Designing a nanobody against signal peptidase I

The surface that this nanobody covered on signal peptidase I, from Gammaproteobacteria, was made of several loops, a few strand residues and a short helix bearing aromatic side chains. Two binder loops, CDR2 and CDR3, made most of the contacts. All structures and outcomes described here were computational predictions about the interface, not measurements.

Target sequence: MRYLRFANSVLRGNRGLLALLLFMAMFRTAVADWSYVPSGSMEPTLFAGDYLWVDKTRYGPTLPLLNTRLVSWNQPERGDVVTFIPPHRDQLFVKRVIAVPGDRVRLDGRDIFVNDQKLAVEYQPGSAWPLSAEERIGERTHLVQFGSDPRRPASRDEFVVPQRRYFVLGDNRDNSADSRFWGFVEEDRIMGRVTRVGWSFSERRPLRERLAHRIR

Starting nanobody: QVQLVESGGGLVQAGDSLRLSCAASGRTSGIYAIAWFRQAPGKEREFVAAISSPLGFRYYADSVRGRFTISKDNAKNTVNLRMNSLKSEDTAIYYCAALSPESENGSPGQGEFDYWGQGTQVTVSS

A model of the two together, with the target as the first chain:
Amino acid sequence: MRYLRFANSVLRGNRGLLALLLFMAMFRTAVADWSYVPSGSMEPTLFAGDYLWVDKTRYGPTLPLLNTRLVSWNQPERGDVVTFIPPHRDQLFVKRVIAVPGDRVRLDGRDIFVNDQKLAVEYQPGSAWPLSAEERIGERTHLVQFGSDPRRPASRDEFVVPQRRYFVLGDNRDNSADSRFWGFVEEDRIMGRVTRVGWSFSERRPLRERLAHRIR
Amino acid sequence: QVQLVESGGGLVQAGDSLRLSCAASGRTSGIYAIAWFRQAPGKEREFVAAISSPLGFRYYADSVRGRFTISKDNAKNTVNLRMNSLKSEDTAIYYCAALSPESENGSPGQGEFDYWGQGTQVTVSS
């Protein structure tokens, strides 16, 4: 029984470390996490090099290693910026929820209709590409941008977002691999709500603009 | 592991119509968009049209919008490009390409496509 006595001694000598590891695991499961932004698909809201504060208390706990939500007690809302695992890859993505279960959605070029209401878009002044615009979802607004090479959907028949599914888009509308490519996000694959940029190594904006920047 | 075969190219007169087909075979479950590109002699390859899955969004270059129509036959894994009101400027080799997005970026026709067909010649005489 020498191995059991040795193993028990090692565990006792490292109780502080084990407690810390357990606390960190529980905190990341239930409360909050950070996420690195590797791409520009959410410009101008997020830039590559941003580190995001992700609120996990909104939607329920997840299994960090399995990237799957255990219990859902709140639902993602239209306009939320969420971290999730898309259907085509086992990798964390960041996009904005445009439509929720039961919504009727139609895309016509750059125009988005949700429940027969066109999302209001106000273009920012200027002739330089990419074009920035302010988009409204309900009472909330956020910035979006459009490319000079506009590969926009020509038209699509109205579809209904299925139960426990979400339709998401990147804020960089002409440079985002989102639901227009791979379809809906499953509810239990949504990991958390992005609330702030915590830190940034972005070369596109000064750090002082990004530090603690609130995500609308 | 995906094979793309174009068909339907040929010689037509300006103002005529032509229908290209792209048949996909092999392991097609990971394909999220099929696009048509074209390359005229002495020019760079340019995007023409794309259709995405599973929701079937259609995309067109401005030069062909209103003249070309892309559609998908899900039963046959075939993507069709109907080209109406053809012009001499449409003369090119037309390529079918398939995309499986690797990152958060991209749109139909902007990223590197994983699979390419051999191309079909379309010639429009005036």

Residues are numbered sequentially along each chain, without an antibody numbering scheme. Substitutions were always in the binder, and each variant was built on and compared with the current lead, the best design up to that point.

Variant 1. R58K, P101L and P108G were made in the starting design. In CDR2, Arg58 had hydrogen-bonded to the backbone of target Ala154 and Ser155, while both CDR3 prolines had rested on target Phe181. The prediction was reduced binding. Lys58 kept only the Ala154 bond, Leu101 lay against target His88 and Trp182, and the Gly108 backbone bonded to target Lys95. Losing the prolines may have loosened the loop and uncovered Phe181, although no substitution could be blamed individually.

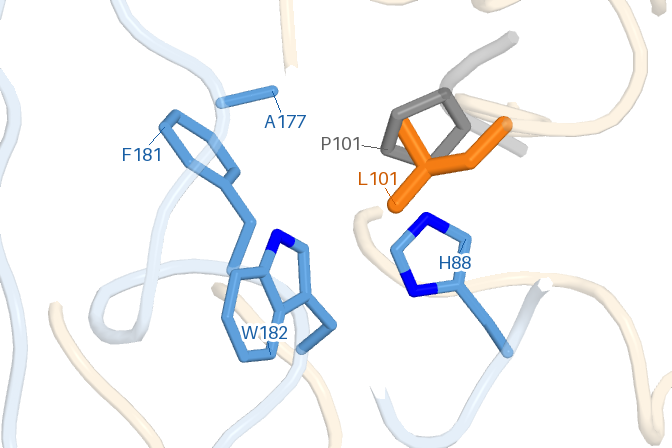
P101L beside target His88, Ala177, Phe181 and Trp182, with the old side chain in gray, the new one in orange and target residues in blue. Here and below, any dashes link polar atoms that lie close in one sampled model; the text counts only contacts that most of the models share.

Variant 2. R58Y was combined with S103E and G106L in CDR3. Arg58 had bonded to target Ala154 and Ser155, Ser103 had grazed target Phe93 and Ala177, and Gly106 had made backbone hydrogen bonds with target Asn175, Ser176 and Ala177. This variant was predicted to engage the target less strongly than the current lead. Tyr58 kept only the Ala154 bond, and Glu103 and Leu106 hardly reached the target. Binder Glu104 and Asn105 also lost hydrogen bonds, suggesting that this stretch of CDR3 had slipped.

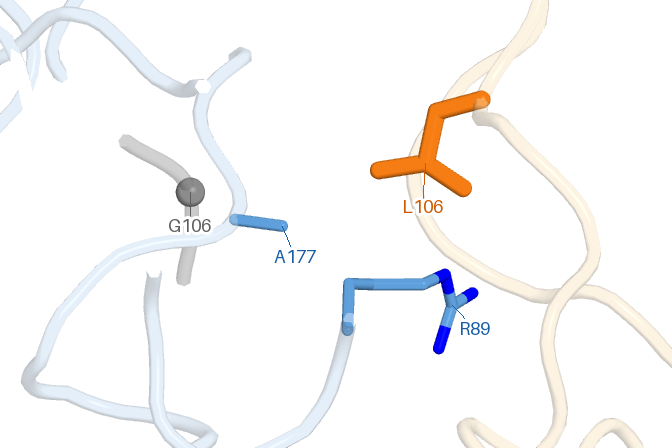
G106L with target Arg89 and Ala177, the old binder superimposed on the new pose.

Variant 3. F57L in CDR2 came with N105E and G106F in CDR3. Phe57 had contacted target Leu107, Pro153, Arg156, Phe159, Phe167 and Arg180; Asn105 had bonded to target Asn175; and Gly106 had bonded along the target's 175–177 segment. The model indicated improved binding, and this became the current lead. Leu57 lay against target Asp157, Phe159 and Arg180. Glu105 reached target Ser39 to Ser41 and hydrogen-bonded to the Gly40 backbone and Asn175. Phe106 kept the backbone bonds to target Asn175 and Ser176 while packing against Ala177 and Phe181. The added polar and aromatic contacts plausibly helped, but the credit belonged to the set.

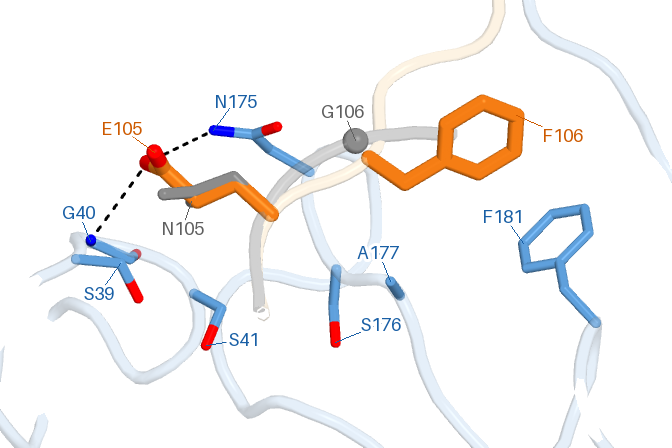
N105E and G106F among target Ser39, Gly40, Ser41, Asn175, Ser176, Ala177 and Phe181.

Variant 4. E104R, F106L and P108S all fell in CDR3. Glu104 had rested on target Phe93 and hydrogen-bonded to Ser39, Val94, Lys95 and Ala177. Phe106 had covered target Ala177 and Phe181, and Pro108 had touched target Pro153. The variant was predicted to be a far weaker binder. The pose shifted, Arg104 ended up beside the like-charged target Arg89, and Leu106 and Ser108 made only glancing contact. Binder Glu105 took over contacts with target Ser39 and Phe93, hinting that this site preferred an acid.

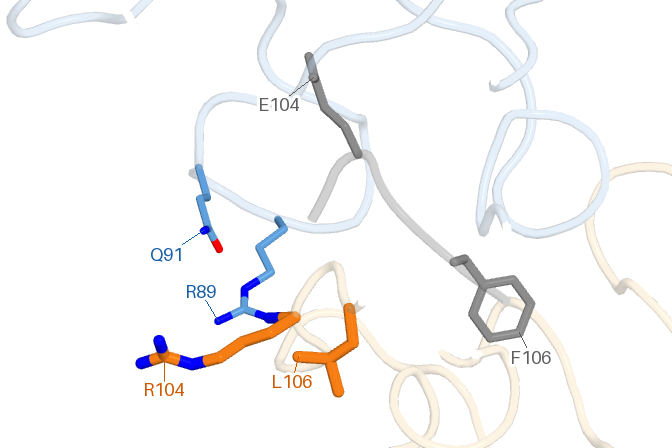
E104R and F106L with target Arg89 and Gln91, the old binder superimposed on the new pose.

Variant 5. F106M alone replaced the ring that had packed against target Ala177 and Phe181. The computed result was reduced binding. Met106 kept the same packing partners and backbone bonds, so the contacts did not explain the loss. A rigid, flat ring may simply have fitted beside Phe181 better than a flexible chain.

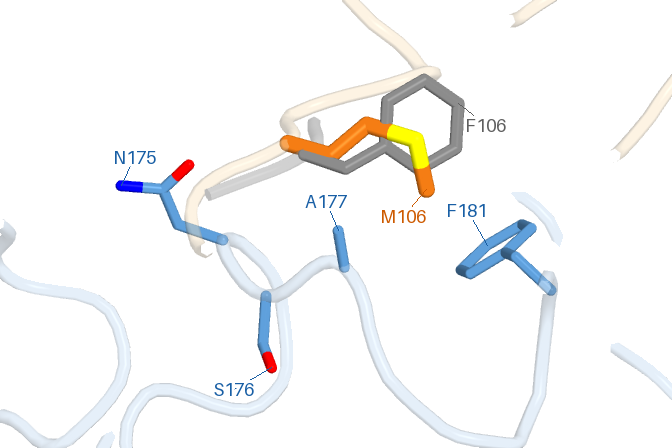
F106M beside target Asn175, Ser176, Ala177 and Phe181.

Variant 6. S107T changed a CDR3 serine that had bonded to the backbone of target Asp174 and touched Asn175. The variant was predicted to engage the target about as strongly as the current lead, which was retained. Thr107 kept the Asp174 bond and also bonded to Asn175. Either small hydroxyl side chain apparently served.

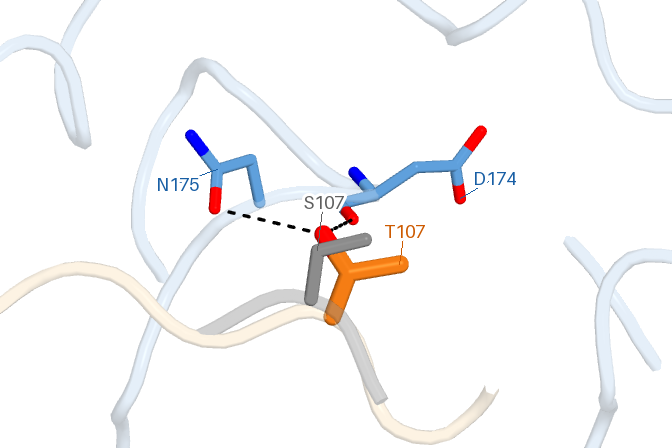
S107T next to target Asp174 and Asn175.

Variant 7. Y59W in CDR2 was combined with E102Y and F106Q. Tyr59 had packed against target Pro153 to Ser155 and Phe181 and bonded to the Arg180 backbone. Glu102, in CDR3, had formed a salt bridge with target Arg89, and Phe106 had covered target Ala177 and Phe181. Modelling pointed to impaired binding. Trp59 lost Arg180 and Phe181, Tyr102 kept only a backbone bond to Arg89, and Gln106 made only a backbone bond with Ala177. Lost aromatic packing and lost charge pairing could both have contributed.

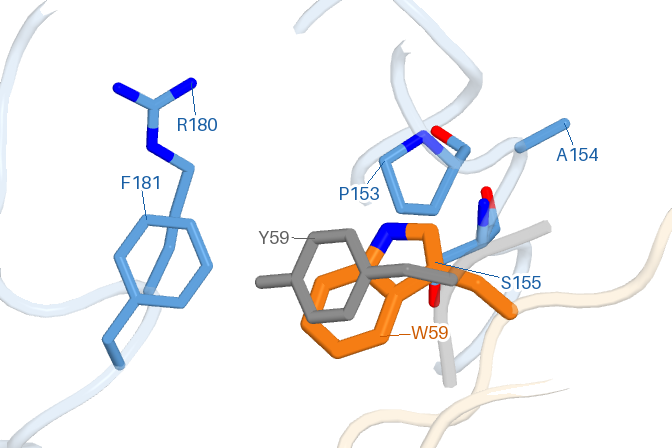
Y59W with target Pro153, Ala154, Ser155, Arg180 and Phe181.

Variant 8. R58E reversed a charge in CDR2. In the current lead, Arg58 had formed a salt bridge with target Asp157 and backbone bonds to Ser155 and Asp157. The variant was expected to be a weaker binder. Glu58 made only a backbone bond with target Ala154, and binder Leu57 also lost touch with Asp157. An acid was probably unwelcome near that aspartate.

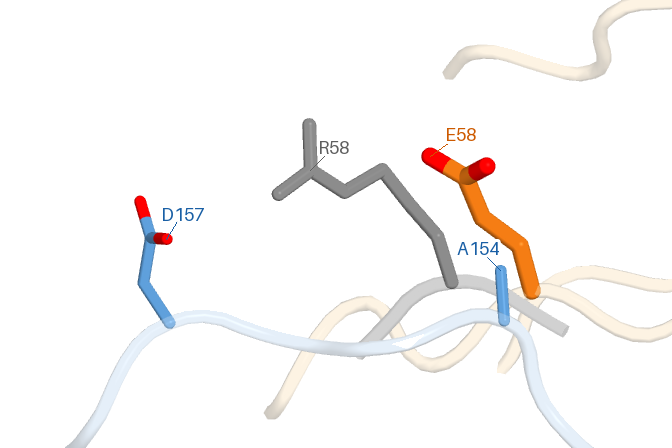
R58E with target Ala154 and Asp157.

Variant 9. Y32I in CDR1 accompanied E102D and E105A. Tyr32 had rested on target His88 and Trp182, Glu102 had paired with target Arg89, and Glu105 had linked target Gly40 and Asn175. The prediction was reduced binding. Ile32 kept the old contacts and added target Phe181, and Asp102 preserved the salt bridge, but Ala105 only brushed its surroundings. Removing the hydrogen bonds at 105 was the likeliest cost, though this was not tested alone.

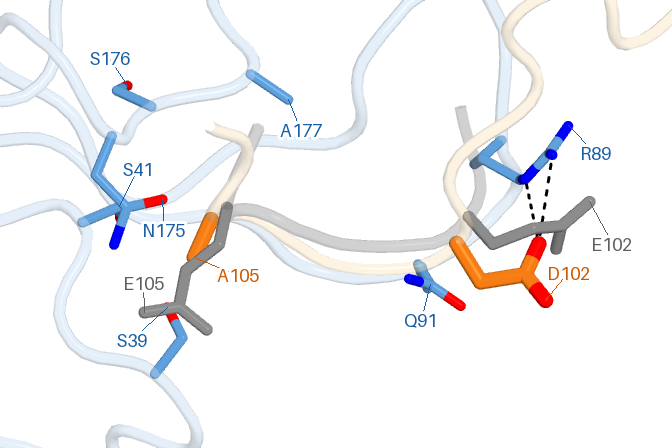
E105A and E102D with target Ser39, Ser41, Arg89, Gln91, Asn175, Ser176 and Ala177.

Variant 10. G56L in CDR2 came with P101H and F106Q. Gly56 had grazed target Asp157, Pro101 had touched target His88, and Phe106 had bonded to target Asn175 and Ser176 while covering Ala177 and Phe181. This variant was predicted to engage the target far less strongly than the current lead. No reliable pose emerged, so new contacts could not be assigned. Replacing glycine and proline may have reshaped both loops, on top of the loss of the ring at 106.

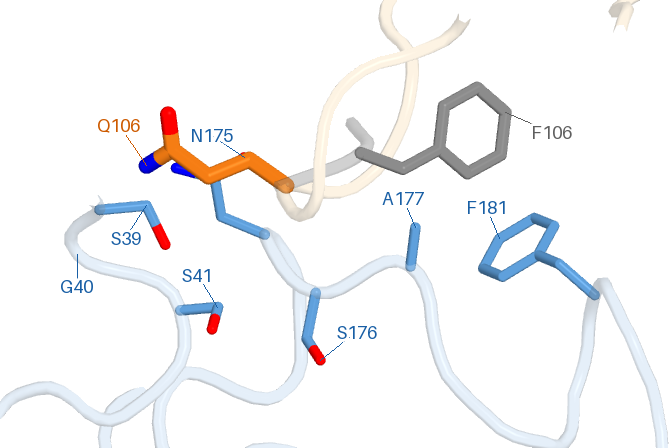
F106Q with target Ser39, Gly40, Ser41, Asn175, Ser176, Ala177 and Phe181.

Variant 11. L57Y replaced the leucine that had lain against target Asp157, Phe159 and Arg180. The model indicated greatly impaired binding. Tyr57 packed against target Leu107, Pro153 and Arg180 and bonded to the backbone of target Gly109, while binder Arg58 lost its backbone bond to Asp157. Phenylalanine had occupied a similar spot in the starting design, so the ring evidently could fit. Its bulk together with a hydroxyl in partly hydrophobic surroundings may have displaced CDR2.

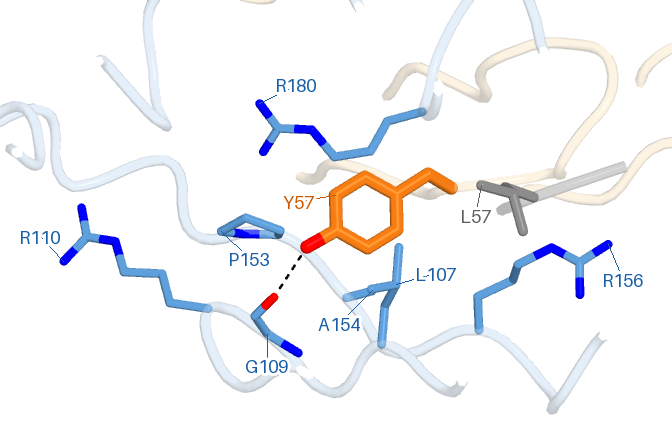
L57Y among target Leu107, Gly109, Arg110, Pro153, Ala154, Arg156 and Arg180.

Variant 12. Q110P changed a CDR3 residue that had no lasting target contact in the current lead. The variant was predicted to be about equally effective and was not carried forward. Pro110 likewise stayed clear of the target, which probably explained the tolerance.

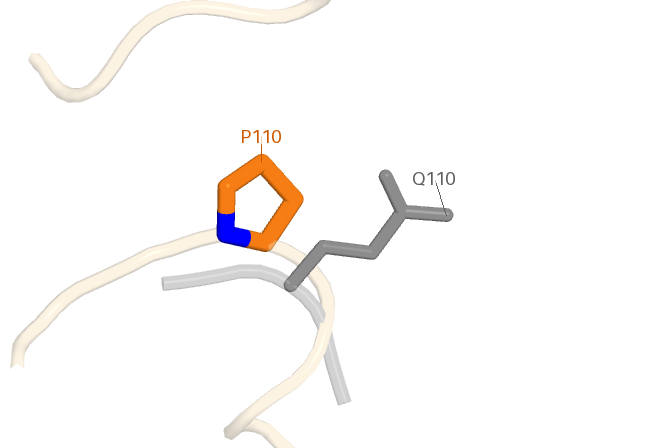
Q110P, with no target residue near enough to be drawn.

Variant 13. A33V in CDR1 was combined with R58K and S103G. Ala33 had made no consistent contact, Arg58 had paired with target Asp157, and Ser103 had skimmed target Arg89, Phe93 and Ala177. The prediction was enhanced binding, and this became the current lead. Val33 packed against target Phe181, as did binder Pro108, and binder Glu104 gained a salt bridge with target Lys95. Gly103 still made little contact but may have let the loop settle. Lys58 exchanged the Asp157 pairing for a backbone bond with target Ala154, so that salt bridge was dispensable here. Since R58K had also appeared in variant 1, the outcome apparently depended on its companions.

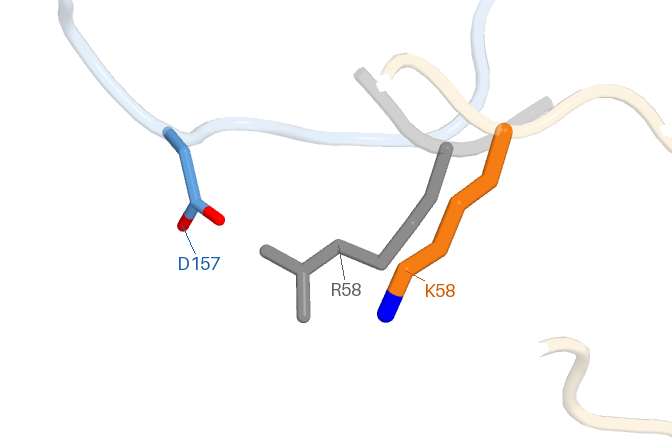
R58K near target Asp157.

Variant 14. P54L and Y59H in CDR2 came with G103E. Pro54 had rested on target Trp182 and Gly183, Tyr59 on target Pro153 and Phe181, and Gly103 had lightly touched target Phe93 and Ala177. The variant was predicted to engage the target far less strongly than the current lead. The model found no trustworthy pose, leaving the cause uncertain. Disturbed packing around the target's aromatic helix was one possibility, and crowding at 103 another.

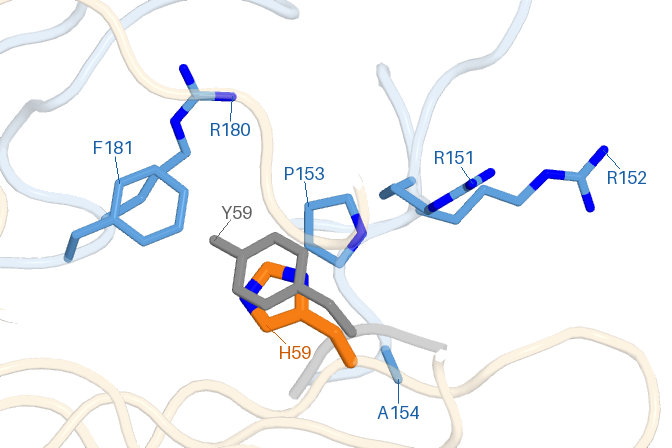
Y59H with target Arg151, Arg152, Pro153, Ala154, Arg180 and Phe181.

Variant 15. P108R replaced a proline that had packed against target Arg151 and Phe181 and made a backbone bond to Arg151. Modelling pointed to impaired binding. Arg108 only grazed target Arg151 and Asp174, and the salt bridge from binder Glu104 to target Lys95 disappeared. The compact proline had probably both covered Phe181 and held CDR3 in shape.

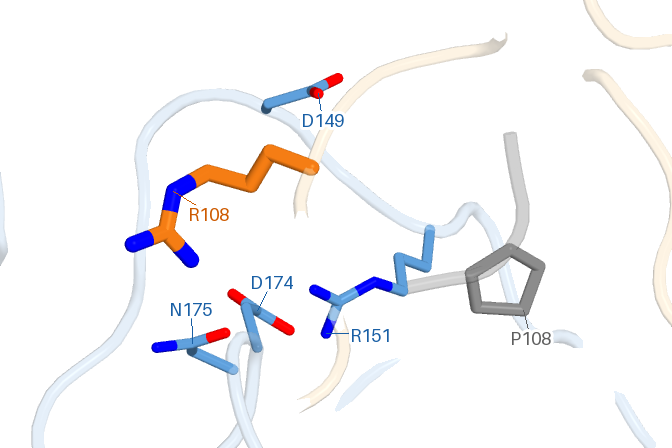
P108R with target Asp149, Arg151, Asp174 and Asn175, the old binder superimposed on the new pose.

Variant 16. Y32N replaced the CDR1 ring that had rested on target His88 and Trp182. The variant was predicted to be a stronger binder and became the current lead. Asn32 touched only Trp182, so added contact at this position did not explain the gain. A smaller polar residue may have left CDR3 more room beside the target's His88 loop.

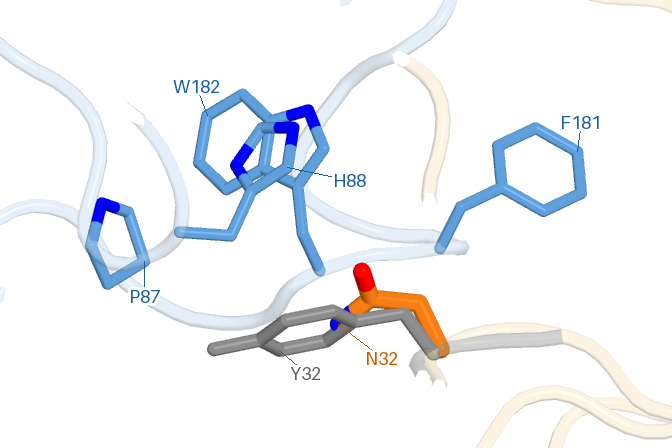
Y32N with target Pro87, His88, Phe181 and Trp182.

Variant 16 was the best design overall, carrying Y32N, A33V, F57L, R58K, S103G, N105E and G106F. Its predicted binding was far better than that of the starting design, and its interface was modelled with confidence.

Final nanobody: QVQLVESGGGLVQAGDSLRLSCAASGRTSGINVIAWFRQAPGKEREFVAAISSPLGLKYYADSVRGRFTISKDNAKNTVNLRMNSLKSEDTAIYYCAALSPEGEEFSPGQGEFDYWGQGTQVTVSS

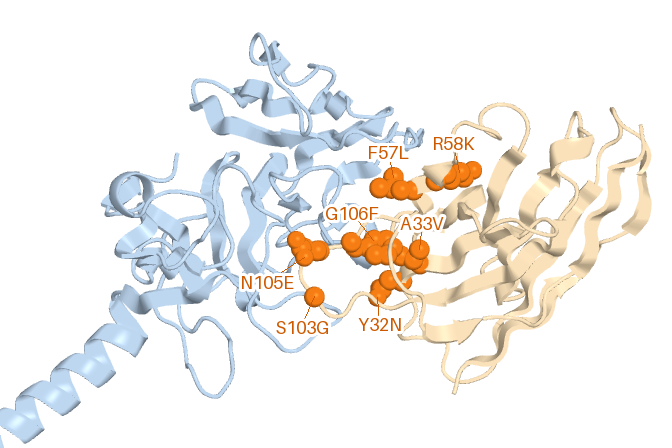
The final complex, with the target in pale blue, the binder in pale orange and side chains that differ from the start as orange spheres.

Taken together, the predictions favored a binder that surrounded target Phe181 with hydrophobic side chains: Val33, Tyr59, Phe106 and Pro108. In CDR2, Pro54 covered target Trp182, and Leu55 met target Phe159, Phe167 and Phe184. The polar anchor was in CDR3, where Glu104 paired with target Lys95, Glu105 bonded to target Gly40 and Asn175, and the Phe106 backbone bonded to target Asn175 and Ser176. A smaller polar residue was favored at binder position 32, while 107 accepted serine or threonine and 110 tolerated proline.

The clearest things to avoid, each predicted to weaken binding on its own, were tyrosine at binder position 57, glutamate at 58, methionine at 106 and arginine at 108. Less certainly, because they came in combinations, the predictions also disfavored removing the acids at 104 and 105, placing glutamate at 103, and replacing Tyr59 or the prolines at 54 and 101.